Researcher: A tryptophan sits on one of the target's helices, among leucines and a phenylalanine, with charged residues nearby. The protein is RNA polymerase subunit sigma-70 from Pirellulaceae, possibly just one domain of it, and we have a helical minibinder against it.

Target: MNASSKHDRRSLFHSICDENRLRLSRIARFYGRSDADDLLQDILLQLWCSLPKFQHQCSTGTWCFRVAINTAITWQRARRTKVTTINIEMPATLATNTASDTHQQQMLERFLDSLPEIDRATLIMHLENFSHAEIAETMGVGQGAIRTRLCRIRKRLKQWEQD

Starting binder: MKKDEKKIKKSLEKLIKEIENMPPEEAKEAAIKLIKTAKEIYNGSFKRLFEYALKELENKEDKEEVIDLLSDATFLLFYPEFKKED

Structure prediction before any mutation:
């Protein structure tokens, strides 16, 4: 039985997915909505395919999140065409809020949807407790730019709540 | 894992063992047929996984590599979305 390299890749894949289980689930649910299970399967495949190419130049958590969020954004773009930016005034979802204690969650989701993609990803990583250094590494920018961006997002949130 | 998924997984594992016992020249063609059959059973689900498996199979020369690919694809196909232990 020559399971050494097979065991190594599967074991590492499981370890990464298990350590990041909640983050992956939240990404899949936010971006995939009713199709969250399908998006999660695509994320897992991308993690599997990308694992041999991981050069360990960042933490496994940062790498995992980068693969997952890029997959989710690409998936969402392919499925969502132009509906939310053009037809937004007519979504009827407010009248069908069946998850009774999710009002604050729905407000957060609407705010996240109002952000440019980079700001949205930055805020999501912040909410997932990534450090500014980890966020900067993921976005390819300096840490000062992350701090400034989060400050701007907070200011925008305060205005959004008043409106 | 659901009851139907357990049956499909066991059937795939059995077929992989049958392929492992084939001569090398037959194993690759049988593996292609197995993946295409699984794709039909899932009726569009896991499309990217099955496409990945078929593409990777083009690059496999040894029977051991073919079997490893089938085993990995089965692992991924039945990997619980977040290890919900039912």
């Amino acid at each position: 039985m020559n399971a050494s390299s097979k065991h190594d890749r599967r074991s590492l894949f499981h370890s990464i997915c298990d350590e990041n289980r909640l983050r992956l689930s939240r990404i899949a649910r936010f971006y995939g909505r009713s199709d969250a299970d399908d998006l999660l399967q695509d994320i897992l495949l991308q993690l599997w395919c990308s694992l041999p190419k991981f050069q360990h130049q960042c933490s496994t958590g940062t790498w995992c999140f980068r693969v997952a969020i890029n997959t989710a954004i690409t998936w969402q773009r392919a499925r969502r065409t132009k509906v939310t930016t053009i037809n937004i005034e007519m979504p009827a979802t407010l009248a069908t809020n069946t998850a009774s204690d999710t009002h604050q969650q729905q407000m957060l989701e609407r705010f996240l949807d109002s952000l440019p993609e980079i700001d949205r990803a930055t805020l999501i990583m912040h909410l997932e407790n990534f450090s500014h250094a980890e966020i900067a590494e993921t976005m390819g920018v300096g840490q000062g730019a992350i701090r400034t961006r989060l400050c701007r997002i907070r200011k925008r949130l305060k205005q959004w709540e008043q409106d | 894992m659901k009851k139907d998924e357990k049956k499909i997984k066991k059937s795939l594992e059995k077929l992989i063992k049958e392929i492992e016992n084939m001569p090398p020249e037959e194993a690759k063609e049988a593996a292609i047929k197995l993946i295409k059959t699984a794709k039909e059973i899932y009726n569009g689900s896991f499309k990217r996984l099955f496409e990945y498996a078929l593409k990777e199979l083009e690059n496999k020369e040894d029977k051991e590599e073919v079997i490893d690919l089938l085993s990995d694809a089965t692992f991924l196909l039945f990997y619980p979305e977040f290890k919900k232990e039912d």

How do they meet?

Modeller: The structures are computed, as is every verdict on whether binding rises, falls or holds; nothing is measured. The binder's fourth helix runs along the target's Arg10, Phe13, Cys17 and Trp48, while its third lies against the target's Asp42, Leu45, Trp48 and Cys49. Each trial swaps binder residues in the baseline, the best design so far.

Researcher: Is predicted binding lost with Y79E+F82E?

Modeller: Yes, it declines steeply. The binder's Tyr79 rests on the target's Phe13 and Cys17 and hydrogen-bonds to its His14, while binder Phe82 covers target Leu40. The glutamates merely graze the target's Gln41 and Arg21. Charges are probably poor substitutes for rings on this greasy surface, though the trial cannot divide the blame.

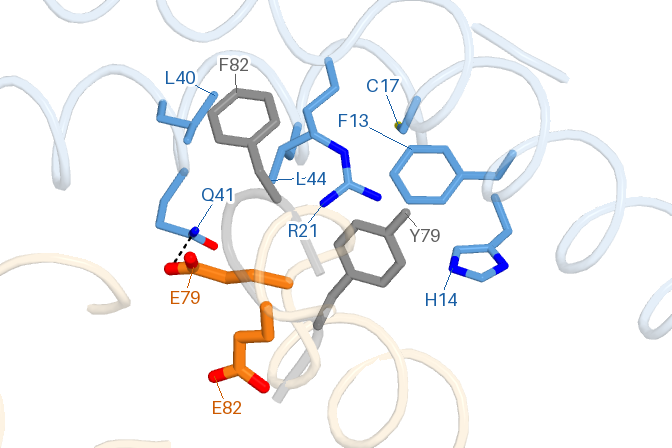
Y79E+F82E, with old side chains gray, new ones orange and target residues blue, including Phe13, His14, Cys17 and Leu40. Each close-up shows one of several predicted models, with close polar atoms joined by dashes; the text goes by what most predictions agree on, which may be fewer bonds.

Researcher: Does Y52E+S71D disrupt the modelled association?

Modeller: Yes, severely. Binder Tyr52 lies against the target's Leu45, Trp48 and Cys49, whereas glutamate finds no lasting partner. Binder Asp71 turns serine's hydrogen bonds with target Lys6 and Arg10 into salt bridges, so I suspect the lost ring, but neither swap is tested alone.

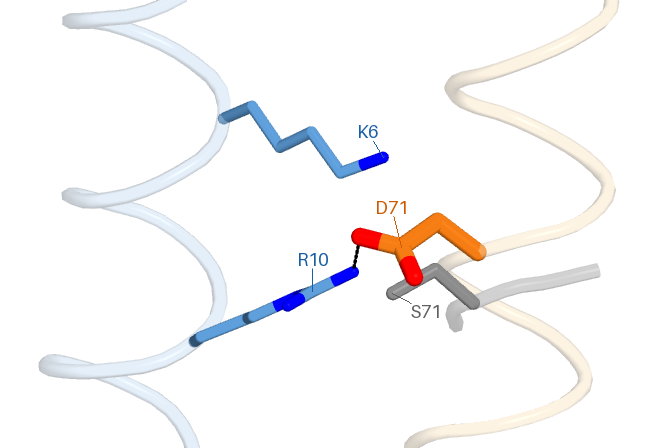
S71D beside the target's Lys6 and Arg10.

Researcher: Does E5T make this a better binder?

Modeller: Yes, the prediction says it does. Position 5, in the binder's first helix, has no stable contact with the target before or after. Elsewhere, binder Phe46 gains packing and a backbone hydrogen bond with target Asp38, and binder Leu76 gains a backbone hydrogen bond with target Gln41. How the swap brings that about is unclear. E5T joins the baseline.

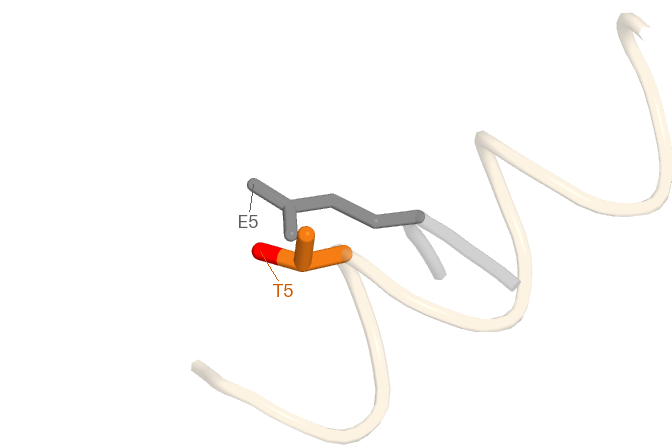
E5T, with no target residue close enough to draw.

Researcher: How does S71Q+L76F affect the computed favourability of binding?

Modeller: It drops sharply, and the complex can no longer be placed reliably. In the baseline, binder Ser71 hydrogen-bonds to target Arg10, and binder Leu76 fits against target Phe13 and Trp48. Both replacements are larger, so crowding is plausible, though I cannot say at which position.

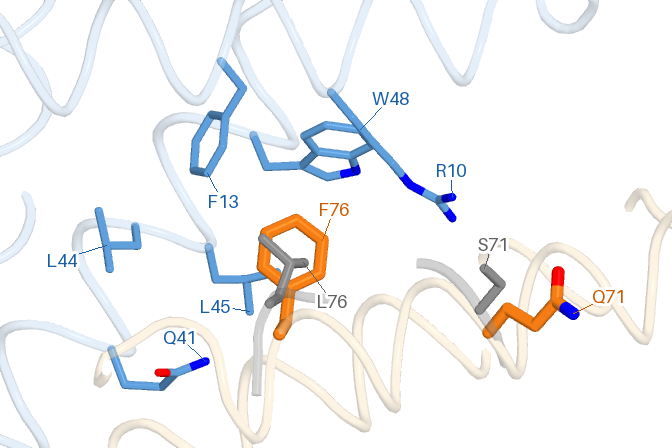
S71Q+L76F near the target's Arg10, Phe13 and Trp48.

Researcher: Would L49A be a step backward?

Modeller: Yes, predicted binding worsens greatly. Leu49, in the binder's third helix, presses on target Gln41; alanine only brushes target Leu45. The binder's Phe46 also loses its hold on target Asp38 and Gln41. Leucine's bulk seems to support this stretch of the interface.

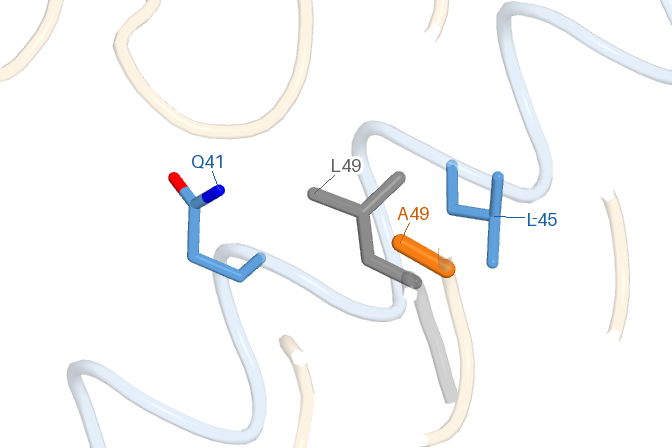
L49A beside the target's Gln41 and Leu45.

Researcher: In what direction, if any, would E64M move predicted binding?

Modeller: Far downward. Neither side chain engages the target steadily from this spot in the fourth helix. Binder Phe46 lets go of target Asp38 and binder Ser71 loses its backbone hydrogen bond with target Arg10, although binder Tyr52 gains contact with target Trp48. These changes don't readily explain so large a fall.

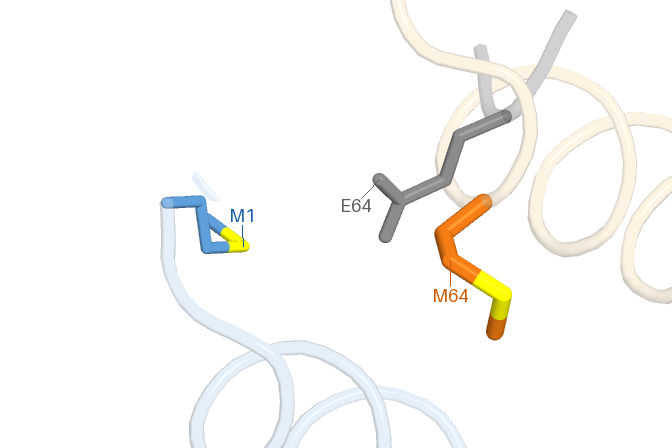
E64M near the target's Met1.

Researcher: Is binding expected to be lost with R48Q?

Modeller: Yes, it declines. The binder's Arg48 leans on target Asp42, and glutamine does too, while binder Phe46 loses its contacts with target Asp38. Removing a positive charge beside an aspartate could matter, but this baseline shows no salt bridge there, so the cause is uncertain.

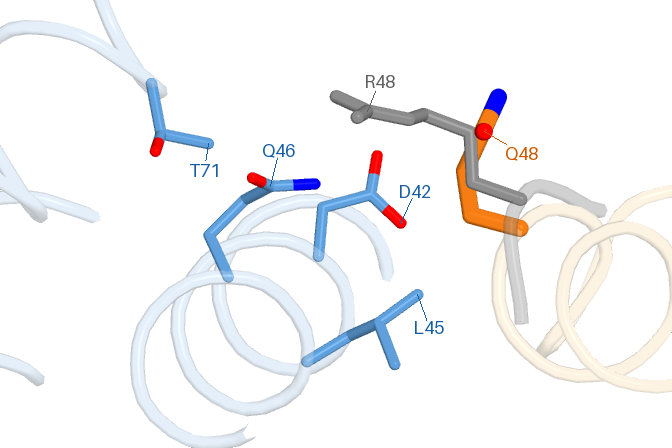
R48Q near the target's Asp42, Leu45 and Gln46.

Researcher: Does Y52W+K83I disrupt the association?

Modeller: No, association is predicted to be promoted. Tyrosine at binder position 52 touches target Leu45 and Cys49 in this baseline, and tryptophan reaches target Trp48 as well. Binder Lys83 only skims target Arg21, whereas isoleucine nestles among the target's Cys17, Arg21, Ser25, Leu40 and Leu44. Binder Pro80 and Phe82 also gain packing. Both swaps plausibly bury more nonpolar surface, so neither gets sole credit, and both join the baseline.

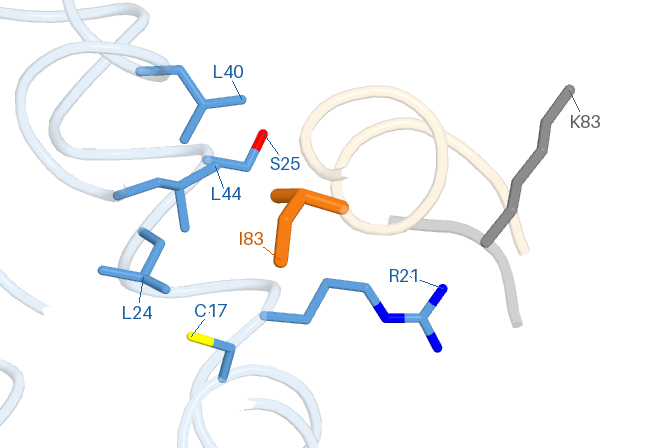
K83I among the target's Cys17, Arg21, Ser25, Leu40 and Leu44, with the old binder laid onto the new pose.

Researcher: Does R48K make it a better binder?

Modeller: No, in the model it's much the same. Binder Arg48 now forms a salt bridge with target Asp42, and lysine keeps both that and the packing. Binder Ser45 takes over from Phe46 in contacting target Asp38, so that loop can apparently rearrange without penalty. The baseline keeps arginine.

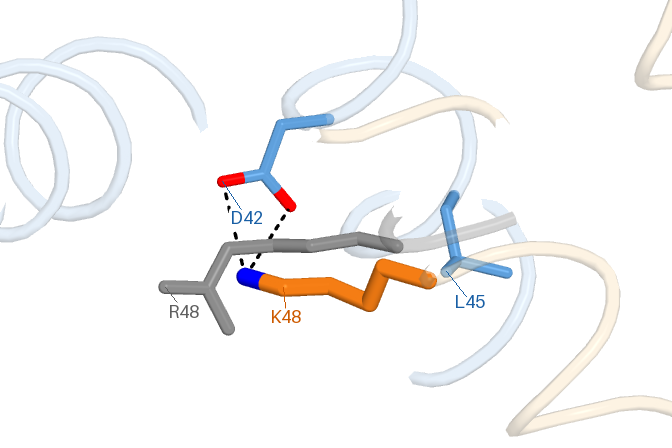
R48K beside the target's Asp42 and Leu45.

Researcher: How is the thermodynamic favourability of binding affected by F82Q?

Modeller: As computed, it is essentially unaffected. Binder Phe82 now lies across the target's His14, Asp18 and Arg21, while glutamine just grazes His14. Binder Pro80 and Ile83 also slip off target Leu40. The ring seems dispensable here, perhaps because its partners are polar. The baseline stands.

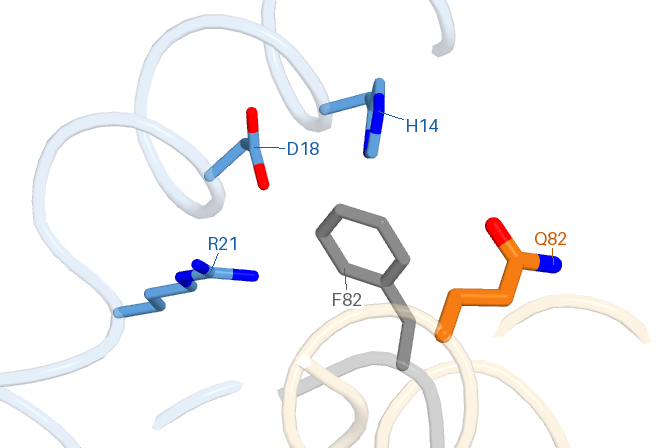
F82Q near the target's His14, Asp18 and Arg21.

Researcher: Would F78Y set this binder back?

Modeller: Yes, modelled binding worsens. Neither ring at this fourth-helix position makes lasting contact with the target. Binder Ser45 replaces Phe46 at target Asp38, but that also happens harmlessly with R48K. The added hydroxyl might disturb the binder's own packing; the interface offers no clear explanation.

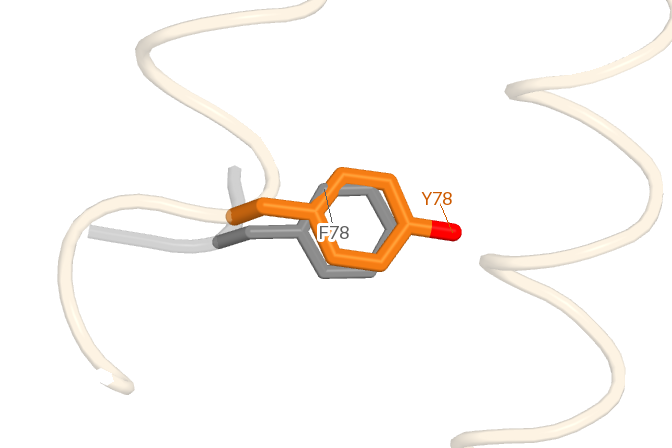
F78Y, with no target residue within drawing range.

Researcher: Which way, if at all, would Y79R move binding?

Modeller: Downward, by prediction. Binder Tyr79 spans the target's Phe13, His14, Cys17 and Leu44, hydrogen-bonding to His14. Arginine retains only Leu44 and bonds to target Gln41 instead. The pose shifts, and binder Pro80 leaves target Leu40 and Leu44. Together with the earlier glutamate, this suggests the pocket prefers an aromatic ring to either charge.

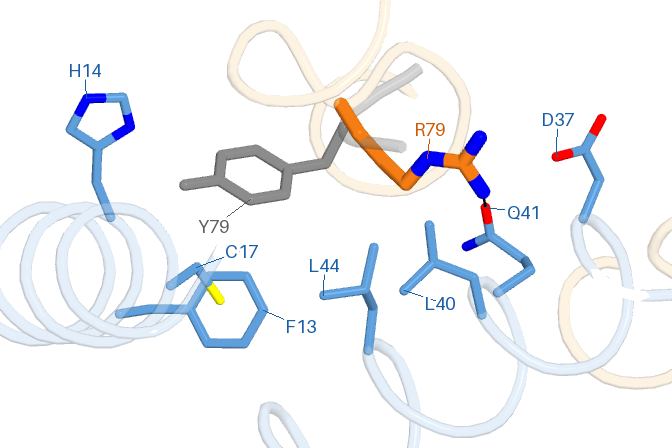
Y79R among the target's Phe13, His14, Cys17, Gln41 and Leu44.

Researcher: Is predicted binding lost with E64Q+L76G?

Modeller: Yes, it falls heavily. Binder Glu64 hardly reaches target Met1, and glutamine has no steady partner. Glycine at binder position 76 gives up leucine's packing on target Phe13 and Trp48 and its backbone hydrogen bond with target Gln41, and may loosen the helix. That looks the likelier cause, but E64M shows that position 64 can be sensitive too.

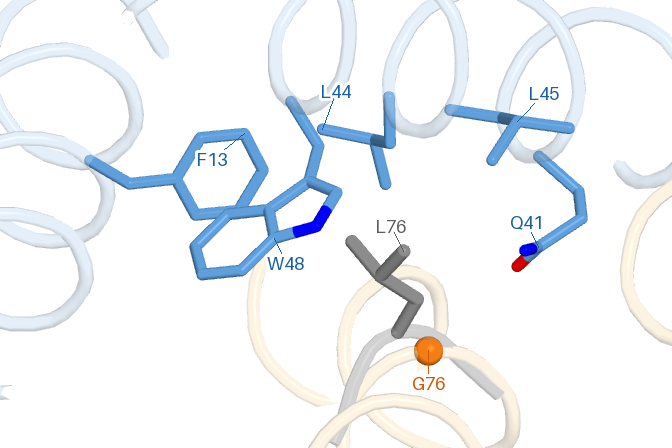
L76G near the target's Phe13, Gln41 and Trp48.

Researcher: Does K84R+D86K disrupt the computed association?

Modeller: No, it is largely unaffected. Arginine at binder position 84 keeps lysine's salt bridge with target Asp37, though not its packing on target Leu40. The binder's terminal residue only brushes target Arg21 with either charge, which may be why the reversal matters little. Neither swap is kept.

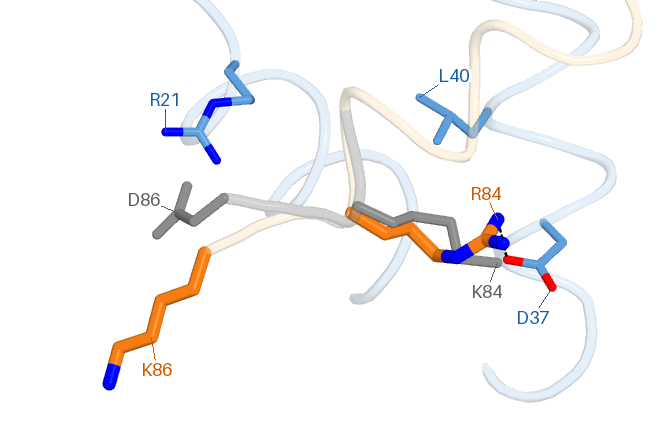
K84R+D86K near the target's Arg21, Asp37 and Leu40.

Researcher: Does S71T+D72Y make a better binder?

Modeller: No, a far worse one in the prediction, with no trustworthy pose. In the baseline, binder Ser71 hydrogen-bonds to target Arg10, while binder Asp72 forms a salt bridge with that arginine and touches target Trp48. The swaps remove a charge and add bulk, either of which might unseat the helix.

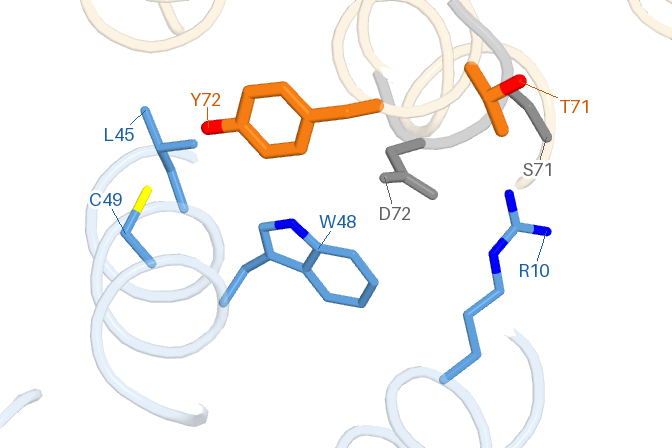
S71T+D72Y near the target's Arg10 and Trp48, with the variant laid onto the earlier design's pose.

Researcher: How does K84R alone affect the favourability of binding?

Modeller: It is predicted to stay about level. Binder Arg84 preserves the salt bridge with target Asp37 and packs against that residue instead of target Leu40. Either positive side chain seems to serve, and the baseline retains lysine.

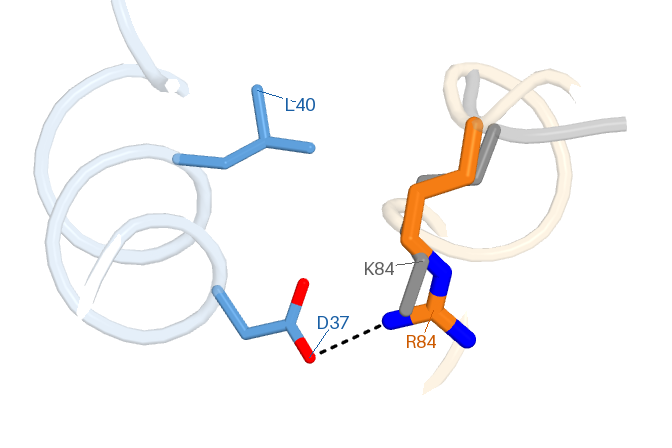
K84R beside the target's Asp37 and Leu40.

Researcher: Would K7E+R48Q be a step backward?

Modeller: No, the model has it more or less standing still. Position 7, in the binder's first helix, has no steady target partner either way. Binder Gln48 still packs on target Asp42 without the salt bridge, while binder Asp72 gains one with target Lys6. R48Q alone hurts the earlier baseline, so either K7E or the newer background may compensate. The baseline is unchanged.

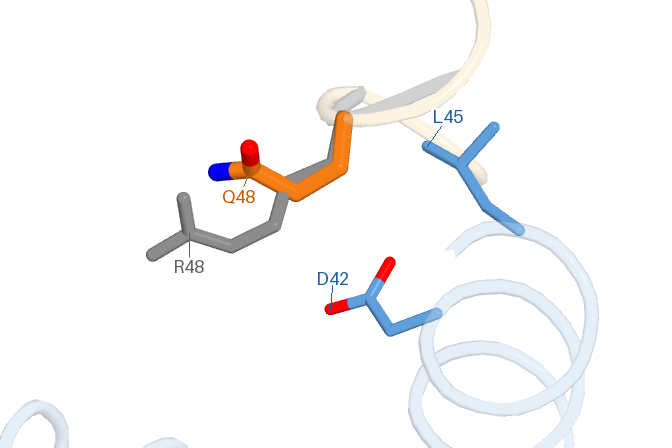
R48Q beside the target's Asp42 and Leu45.

Researcher: Which design comes out best overall?

Modeller: The one carrying E5T+Y52W+K83I. It has a confidently modelled interface and is predicted to bind better than the start.

Final binder: MKKDTKKIKKSLEKLIKEIENMPPEEAKEAAIKLIKTAKEIYNGSFKRLFEWALKELENKEDKEEVIDLLSDATFLLFYPEFIKED

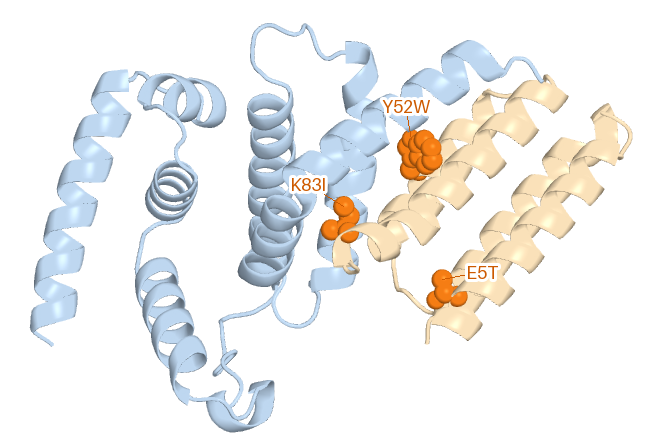
The whole final complex, with the target pale blue, the binder pale orange and side chains that differ from the start as orange spheres.

Researcher: So what does this target want from a binder?

Modeller: The predictions favor nonpolar coverage from the target's Trp48 and Phe13 across to its Leu40 and Leu44. On the binder, that means a large aromatic at 52, leucines at 49 and 76, tyrosine at 79 and isoleucine at 83, although the evidence for 52, 76 and 83 comes from paired swaps. Binder Phe75 also covers target Phe13 and Trp48, but is untested.

Around that core, they favor keeping the binder's small Ser71 and acidic Asp72 against target Arg10, and either lysine or arginine at binder positions 48 and 84, facing target Asp42 and Asp37. The charge at 48 is not always needed, and positions 82 and 86 look tolerant.

They argue against charges at 52 or 79, shrinking the leucines, and adding bulk around 71, 72 and 76. Binder Glu64 and Phe78 are also best left alone, since even residues with little or no target contact can matter to predicted binding.